# A nanobody against a Wolbachia ankyrin repeat protein

The target is an ankyrin repeat domain-containing protein from Wolbachia.

Target sequence: MTLDDFLKMLEEINDTSGLSKNNIVERIKIKLERIDLRRWEDSGFNINHIFTTHSDLDPVETTLLHFTAKSGYENIVITLIEYGAYVDAWDSDGCTPLHFAA

Starting nanobody, numbered sequentially along the chain: QVQLAESGGGLVQPGGSLRLSCSASGGIDNFILVGWYRQAPGKQRELVASITLRPPPSTNYADSVKGRFTISRDNVEKRVYLEMNNLKPEDTAVYYCNAYESRGFYWGQGTQVTVSS

Here is the predicted structure of the unmutated complex.
């Protein structure tokens, strides 16, 4: 899945009414491509799962929280935090360790 | 650059109360979500409570603190509070204020809460 397609999917979810910690996992499941859904399922649908996306030659790999916070998808960010997503991998500048490993 | 400051920590007996305060150098009006986190020695930092700063406000609590802790915002003083009642030894931790604005997260330096007889 490309980075642009992944972020567009997240934007659509962010703009959907009624988003809550009780439905966010299911709302993401129904929009994921089969391979990404399978990998997430293998993790037990872990909210801190590292998703892999591609832009040009370089992969972008990080969590839902980091993808959405960096993109400004406020409703998802709030919901993920209420769900219990880890914030500790996020520094004050919004960069993650995986961002620099690529 | 936003700087968060926590205050109100200290040593208290079991069953006691403390009120933590969080402020920001540029005020809190631009924040989307403010949360209190805590970290006990050897453990990961965990969410205790959070409040959205956009109307209508919404609060969220960890199960371990429901009914004992209250998060609130003061629009006059531009602060976010964590009122902690009926404190237990297992509440002993460094407590951190965290703020989300549109592009990232900001942390305070933390305030120690120690619950001991």
């Amino acid at each position: 899945m490309t980075l642009d397609d992944f972020l567009k999917m997240l934007e659509e979810i962010n703009d959907t009414s009624g988003l809550s910690k009780n439905n966010i996992v299911e709302r993401i499941k129904i929009k994921l491509e089969r391979i990404d859904l399978r990998r997430w399922e293998d993790s037990g649908f872990n909210i801190n799962h590292i998703f892999t996306t591609h832009s040009d030659l370089d992969p972008v790999e990080t969590t839902l929280l980091h993808f959405t916070a960096k993109s400004g998808y406020e409703n998802i960010v709030i919901t993920l935090i209420e769900y219990g997503a880890y914030v500790d991998a996020w520094d004050s500048d919004g960069c993650t360790p995986l961002h620099f490993a690529a | 650059q936003v700087q968060l400051a926590e205050s109100g920590g200290g040593l208290v007996q079991p069953g006691g109360s403390l009120r933590l305060s969080c402020s920001a150098s540029g005020g809190i009006d631009n924040f989307i979500l403010v949360g209190w986190y805590r970290q006990a020695p050897g453990k990961q930092r965990e969410l205790v409570a959070s409040i959205t700063l956009r109307p209508p406000p919404s609060t969220n609590y960890a199960d371990s603190v429901k009914g004992r802790f209250t998060i609130s915002r003061d629009n006059v003083e531009k602060r976010v509070y964590l009122e902690m009642n009926n404190l237990k030894p297992e509440d002993t931790a460094v407590y951190y204020c965290n703020a989300y604005e549109s592009r990232g997260f900001y942390w305070g330096q933390g305030t120690q809460v120690t619950v001991s007889s």

All structures and outcomes here are computed predictions, not laboratory measurements.

## CDR3 and the target's helices

The first variant is F105->L. In the binder's CDR3, F105 lies against target residues L65, A69, V77, I81, V87 and W90. The variant is predicted to underperform its parent, the starting design. Leucine keeps L65, A69 and W90 but loses the rest, probably because it is too small to span this hydrophobic patch.

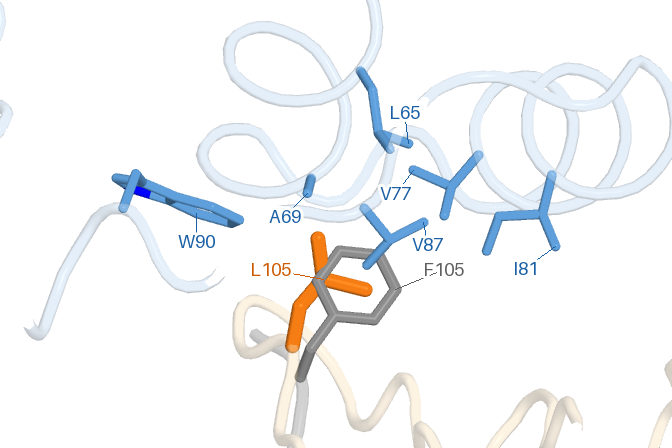
F105->L with target L65, A69, V77, I81, V87 and W90; close-ups show the old side chain in gray, the new in orange and target residues in blue. Each close-up shows one of several predicted models, with close polar atoms joined by dashes; the text follows the consensus of the predictions, so the two can differ.

T52->S changes a CDR2 threonine that rests on target I78. The computed affinity probably stays level, and the parent is kept. Serine only grazes I78, suggesting that the threonine methyl matters little. Elsewhere, binder Y100 gains a hydrogen bond to the backbone of target A69, while binder N60 loses one to target K21.

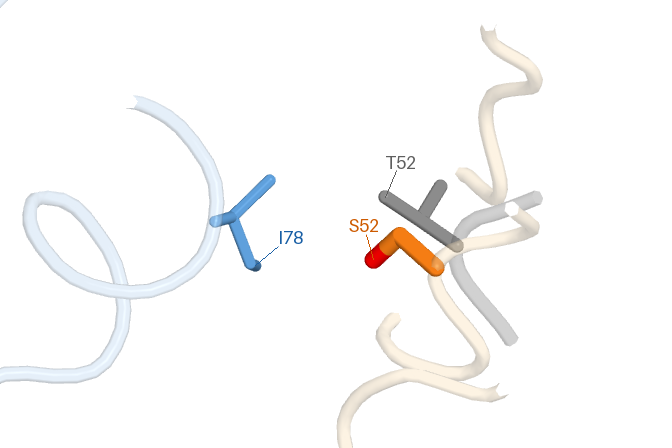
T52->S beside target I78.

L33->R + F105->N replaces a CDR1 leucine touching target I78 and I81, along with the phenylalanine on the hydrophobic patch. This binder is expected to bind far less avidly than the parent. No reliable pose emerges. Both substitutions bring polar groups to nonpolar surfaces, and their effects cannot be separated.

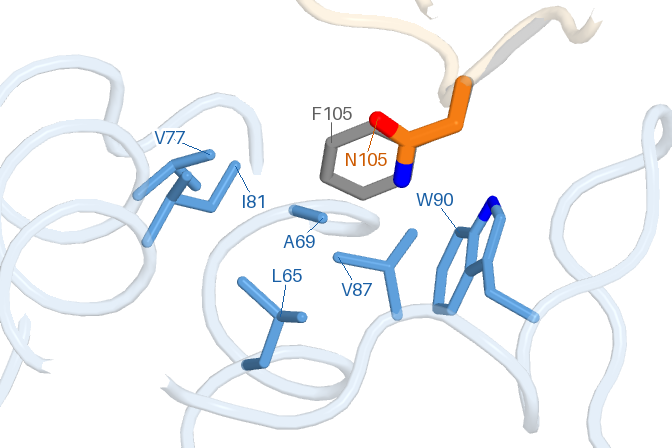
F105->N, overlaid on the parent's pose, with target L65, A69, V77, I81, V87 and W90.

G104->Q adds a side chain to a CDR3 glycine that just brushes target W90. The prediction is a probable gain in affinity, and the variant becomes the parent. The glutamine makes no consistent contact itself. However, binder R103 now meets target K70 and G72, and binder Y100 hydrogen-bonds to the target's A69 backbone while leaving E74. Replacing a flexible glycine may help the loop settle.

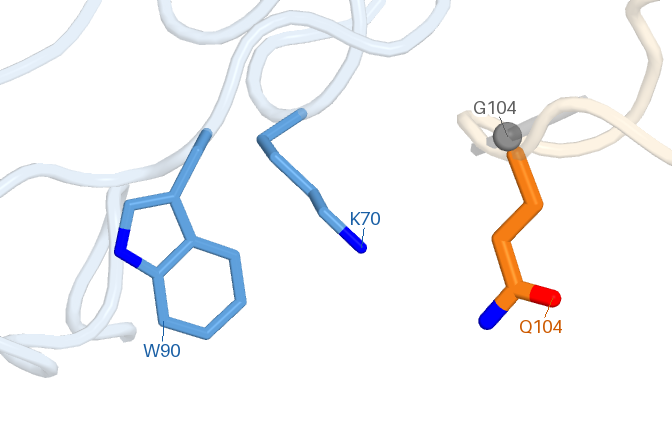
G104->Q with target K70 and W90.

## CDR1, CDR2 and the helix bearing I78

S50->D alters a CDR2 serine in slight contact with target I81 and E82. Predicted affinity declines. Aspartate only skims I81, while binder L33 loses target I78 and I81, and binder L47 also loses I81. A charge near acidic E82 may disturb the neighboring hydrophobic packing.

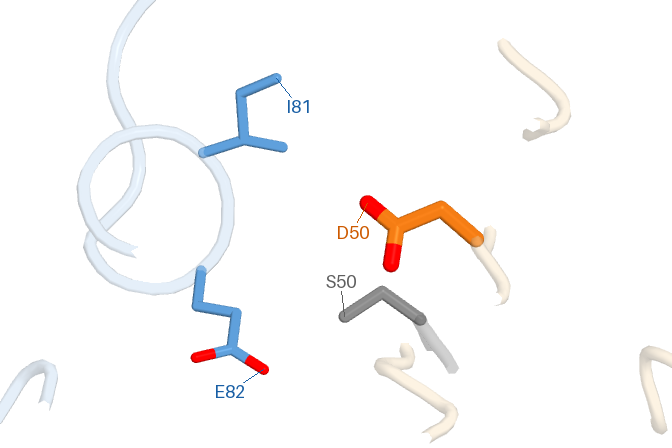
S50->D with target I81 and E82.

L33->I swaps the leucine on target I78 and I81 for its isomer. Modelling places the variant above the parent, and it is carried forward. Isoleucine touches the same residues, and binder N60 gains a hydrogen bond to the backbone of target E82. The beta-branched shape may fit the helix better, though the contacts do not establish this.

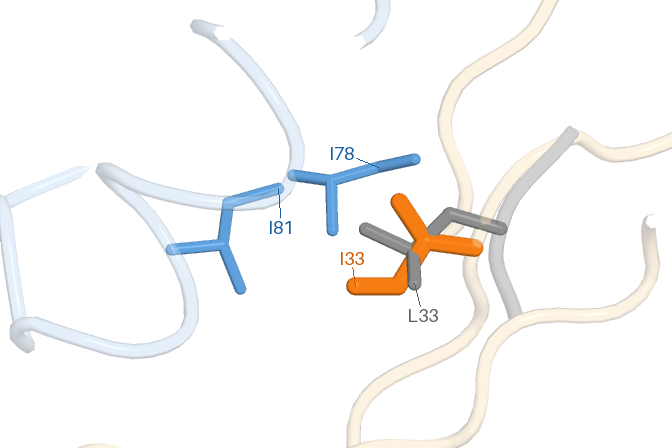
L33->I with target I78 and I81.

R54->Q + F105->S replaces the CDR3 phenylalanine and a CDR2 arginine, which in this parent forms a salt bridge with target E74 and a hydrogen bond to N75. The pair is predicted to underperform the parent by a wide margin. Neither new residue holds a contact, the pose shifts, and binder R103 leaves target G72. Losing either the charge pair or the hydrophobic anchor could contribute.

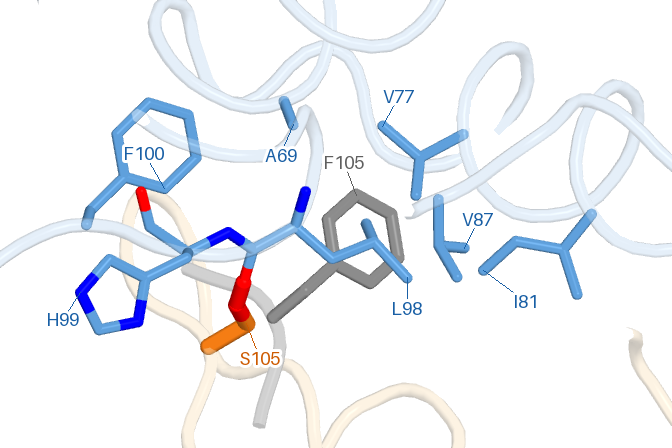
F105->S with target A69, V77, I81, V87, L98, H99 and F100.

S58->D + N98->W changes a CDR2 serine at the fringe of target E82 and a CDR3 asparagine at the fringe of V87. The modelled affinity probably sinks far below the parent's. Tryptophan reaches target I81, but aspartate sits close to the like charge of E82, and binder N60 loses its hydrogen bond to target K21. Repulsion and crowding are both plausible causes.

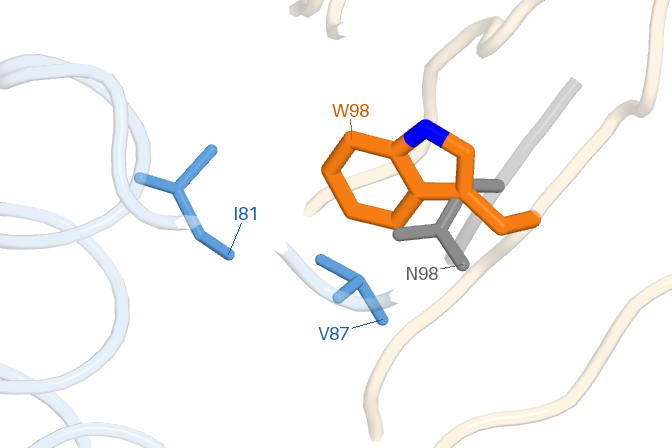
N98->W with target I81 and V87.

## The loops around the hydrophobic patch

Q104->Y replaces the CDR3 glutamine, which in the current parent touches target G94. The binder is expected to bind about as avidly as the parent, which is retained. Tyrosine finds no lasting partner, and binder R103 trades contact with target G72 for a hydrogen bond to the K70 backbone. Having a side chain here may matter more than which one it is.

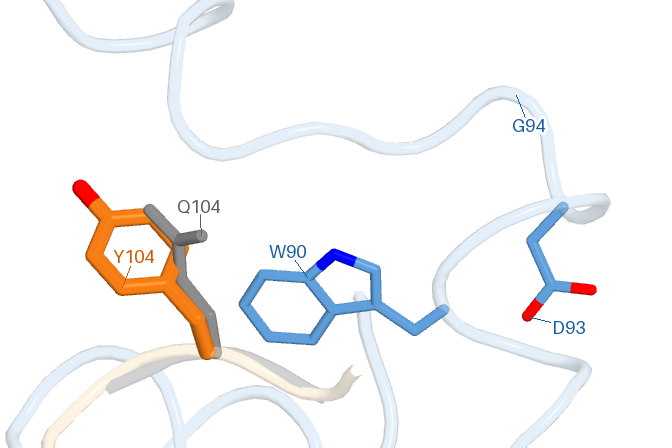
Q104->Y with target W90, D93 and G94.

F31->I + I32->V changes adjacent CDR1 residues: F31 has no regular target contact, while I32 lies on target E74 and I78. The computed verdict is a probable gain in affinity, making this the new parent. I31 still lacks a steady partner and V32 keeps the same ones, so the contacts do not explain the gain. Neither substitution can be credited alone.

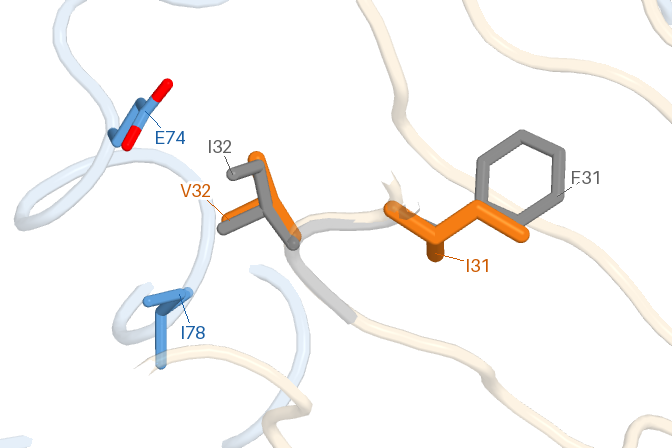
F31->I + I32->V with target E74 and I78.

Y100->L removes a CDR3 tyrosine that lies against target A69 and V77 and hydrogen-bonds to the A69 backbone. Predicted affinity declines sharply. Leucine retains only V77. Binder R54 loses its hydrogen bond to target N75, though binder R103 gains one to the target's K70 backbone. Tyrosine probably suits this site because its ring covers nonpolar surface while its hydroxyl can reach the backbone.

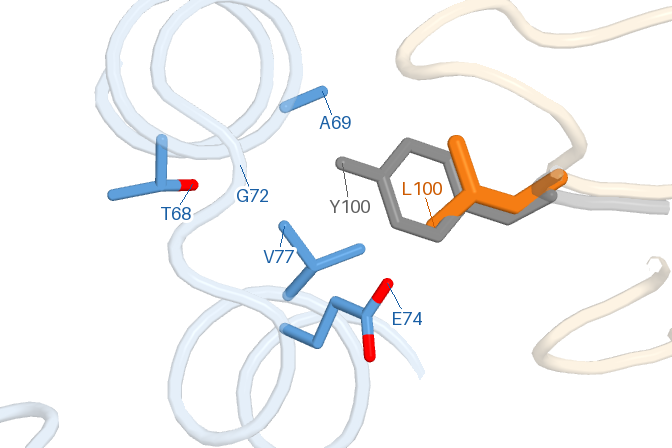
Y100->L with target T68, A69, G72, E74 and V77.

Y100->D puts an acid in place of the same tyrosine on target A69 and V77. The calculation places it far below the parent. The complex has no dependable pose. A short carboxylate is presumably a poor partner for nonpolar surface, especially near acidic target E74.

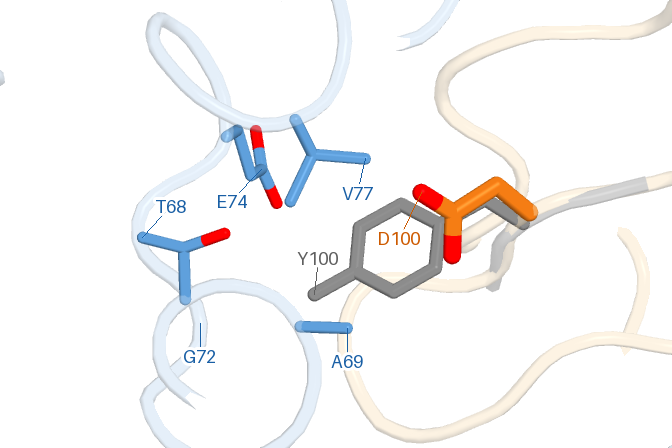
Y100->D, overlaid on the parent's pose, with target T68, A69, G72, E74 and V77.

S50->E returns to the serine bordering target I81 and E82. It is predicted to underperform the parent greatly. Glutamate reaches both residues but brings its negative charge close to E82. Binder L47 loses target I81, and binder Q44 and R54 lose their hydrogen bonds to target Y86 and N75, respectively. As with aspartate, repulsion probably unsettles the interface.

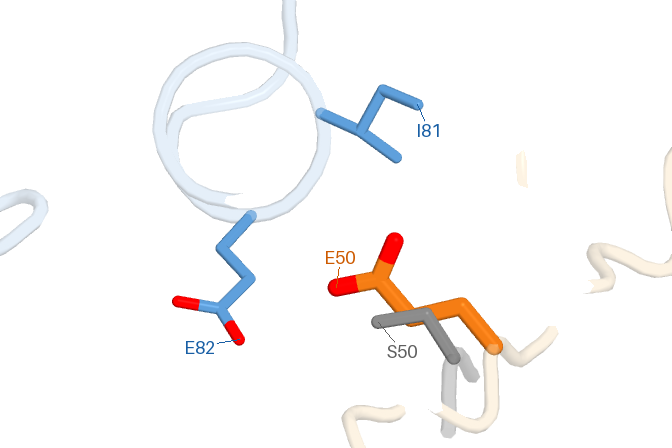
S50->E with target I81 and E82.

N98->L + Y100->M changes the asparagine near target V87 and the tyrosine on A69 and V77. The computed affinity probably falls below the parent's. Leucine settles against V87, and binder R103 gains a hydrogen bond to the target's K70 backbone. Methionine keeps A69 and V77 but not the hydrogen bond to A69. That may account for the decline, although the leucine's share is unknown.

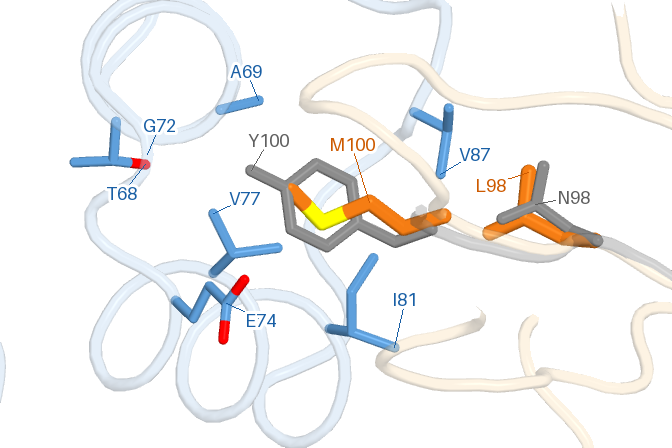
N98->L + Y100->M with target T68, A69, G72, E74, V77, I81 and V87.

## The nonpolar surface under CDR3 and CDR1

F105->Y adds a hydroxyl to the ring lying among target L65, A69, V77, I81, V87 and W90. This binder is expected to bind much less avidly than the parent. Tyrosine loses V77 and W90 while keeping the others. The site probably cannot accommodate the polar tip without displacing the ring.

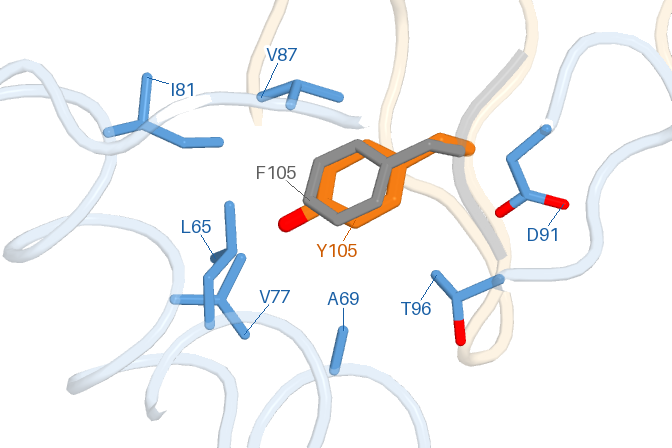
F105->Y with target L65, A69, V77, I81, V87, D91 and T96.

F105->K offers the same hydrophobic patch a flexible, charged chain. The prediction is a probable large loss in affinity. No pose can be assigned with confidence. Lysine lacks the ring's broad face, and burying its charge would likely be costly.

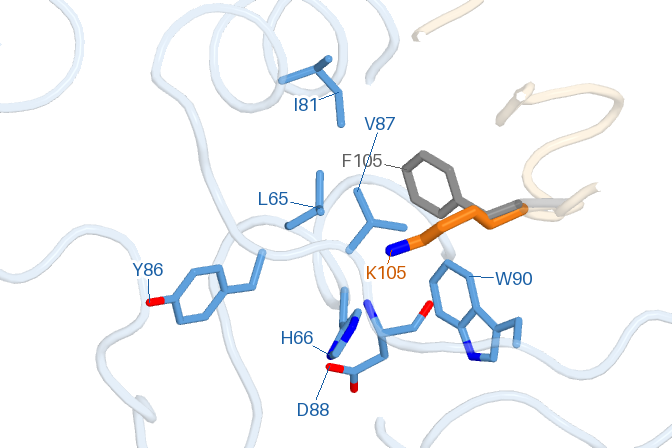
F105->K, overlaid on the parent's pose, with target L65, H66, I81, Y86, V87, D88 and W90.

R103->Y + F105->A replaces the CDR3 arginine lying along target K70, S71 and G72, together with the phenylalanine on the patch. Modelled affinity drops steeply. Tyrosine keeps S71 and G72, while alanine touches only W90. Given the other results at position 105, the missing ring is the likelier cause, but the tyrosine's effect is not isolated.

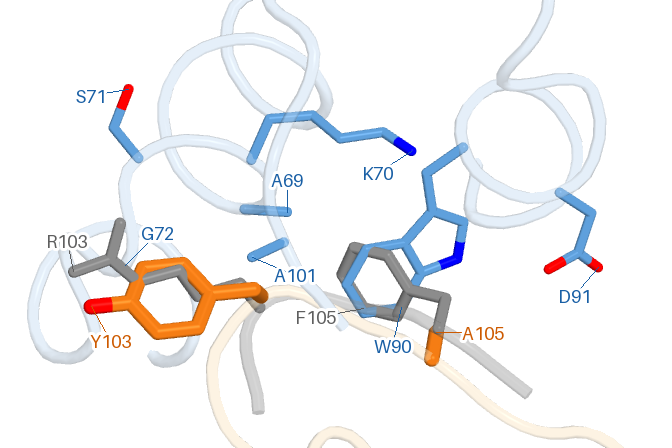
R103->Y + F105->A with target A69, K70, S71, G72, W90, D91 and A101.

I33->V + Y100->L shortens the isoleucine on target I78 and I81 and replaces the tyrosine on A69 and V77. Modelling puts it far below the parent. Valine keeps only I78 and leucine only V77, with the same hydrogen-bond changes seen for Y100->L alone. That substitution was already strongly unfavorable, so the cost of valine is unclear.

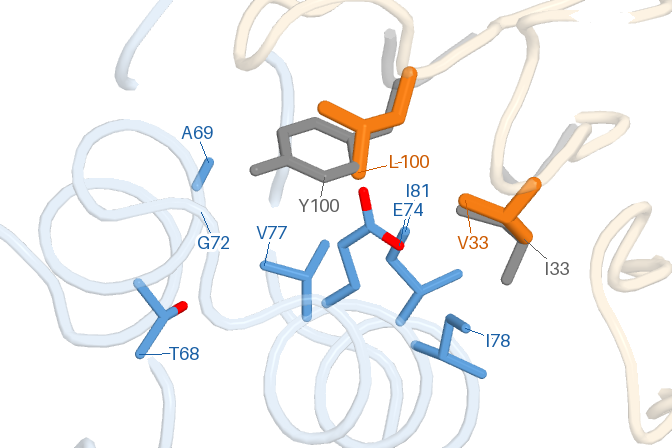
I33->V + Y100->L with target T68, A69, G72, E74, V77, I78 and I81.

I33->R brings a charge to the CDR1 position on target I78 and I81. It is predicted to underperform the parent severely. Arginine keeps only I81. Binder R54 gains packing against target E74, but binder L47 and T52 lose target I81 and I78, respectively, and binder S58 loses a hydrogen bond to target E82. The long, charged chain probably disrupts the fit along this helix.

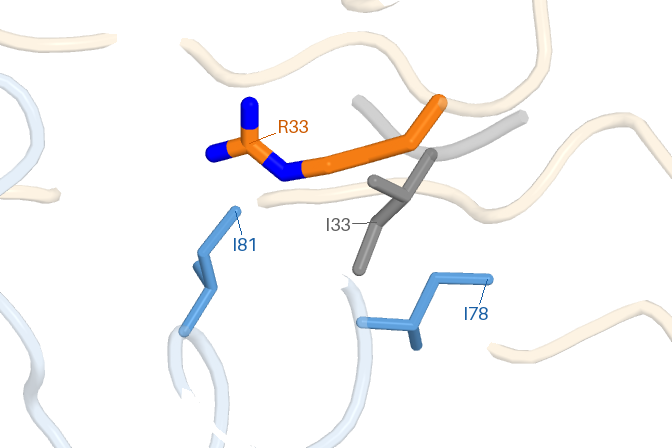
I33->R with target I78 and I81.

## What the target asks of a binder

The best design carries F31->I + I32->V + L33->I + G104->Q. It is predicted to bind far better than the starting nanobody, and its interface is modelled with confidence.

Final sequence: QVQLAESGGGLVQPGGSLRLSCSASGGIDNIVIVGWYRQAPGKQRELVASITLRPPPSTNYADSVKGRFTISRDNVEKRVYLEMNNLKPEDTAVYYCNAYESRQFYWGQGTQVTVSS

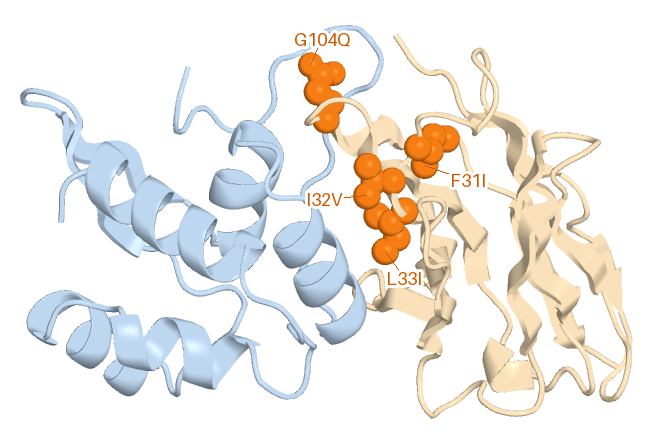
The final complex, with the target in pale blue, the binder in pale orange and side chains that differ from the start as orange spheres.

The predictions favor two aromatic anchors in CDR3. Binder position 105 prefers phenylalanine, covering target L65, A69, V77, I81, V87 and W90. Position 100 prefers tyrosine, combining contact with target A69 and V77 with a backbone hydrogen bond. Between them, glutamine or tyrosine at 104 appears preferable to glycine, and R103 lies along target K70 to G72.

On the helix bearing target I78 and I81, the predictions favor compact, branched side chains: isoleucine at binder position 33, and valine at 32 paired with isoleucine at 31. Binder L47 and T52 add to this packing, with serine tolerated at 52. Framework Y37 and W107 cover target V87.

The modelled rim is polar. Binder R54 pairs with target E74 and N75, S58 with E82, N60 with K21 and E82, and Q44 with Y86, although none of these binder residues was tested alone.

The predictions argue against smaller or more polar residues at binder position 105, loss of the tyrosine at 100, arginine at 33, and acids near target E82, most clearly at binder position 50.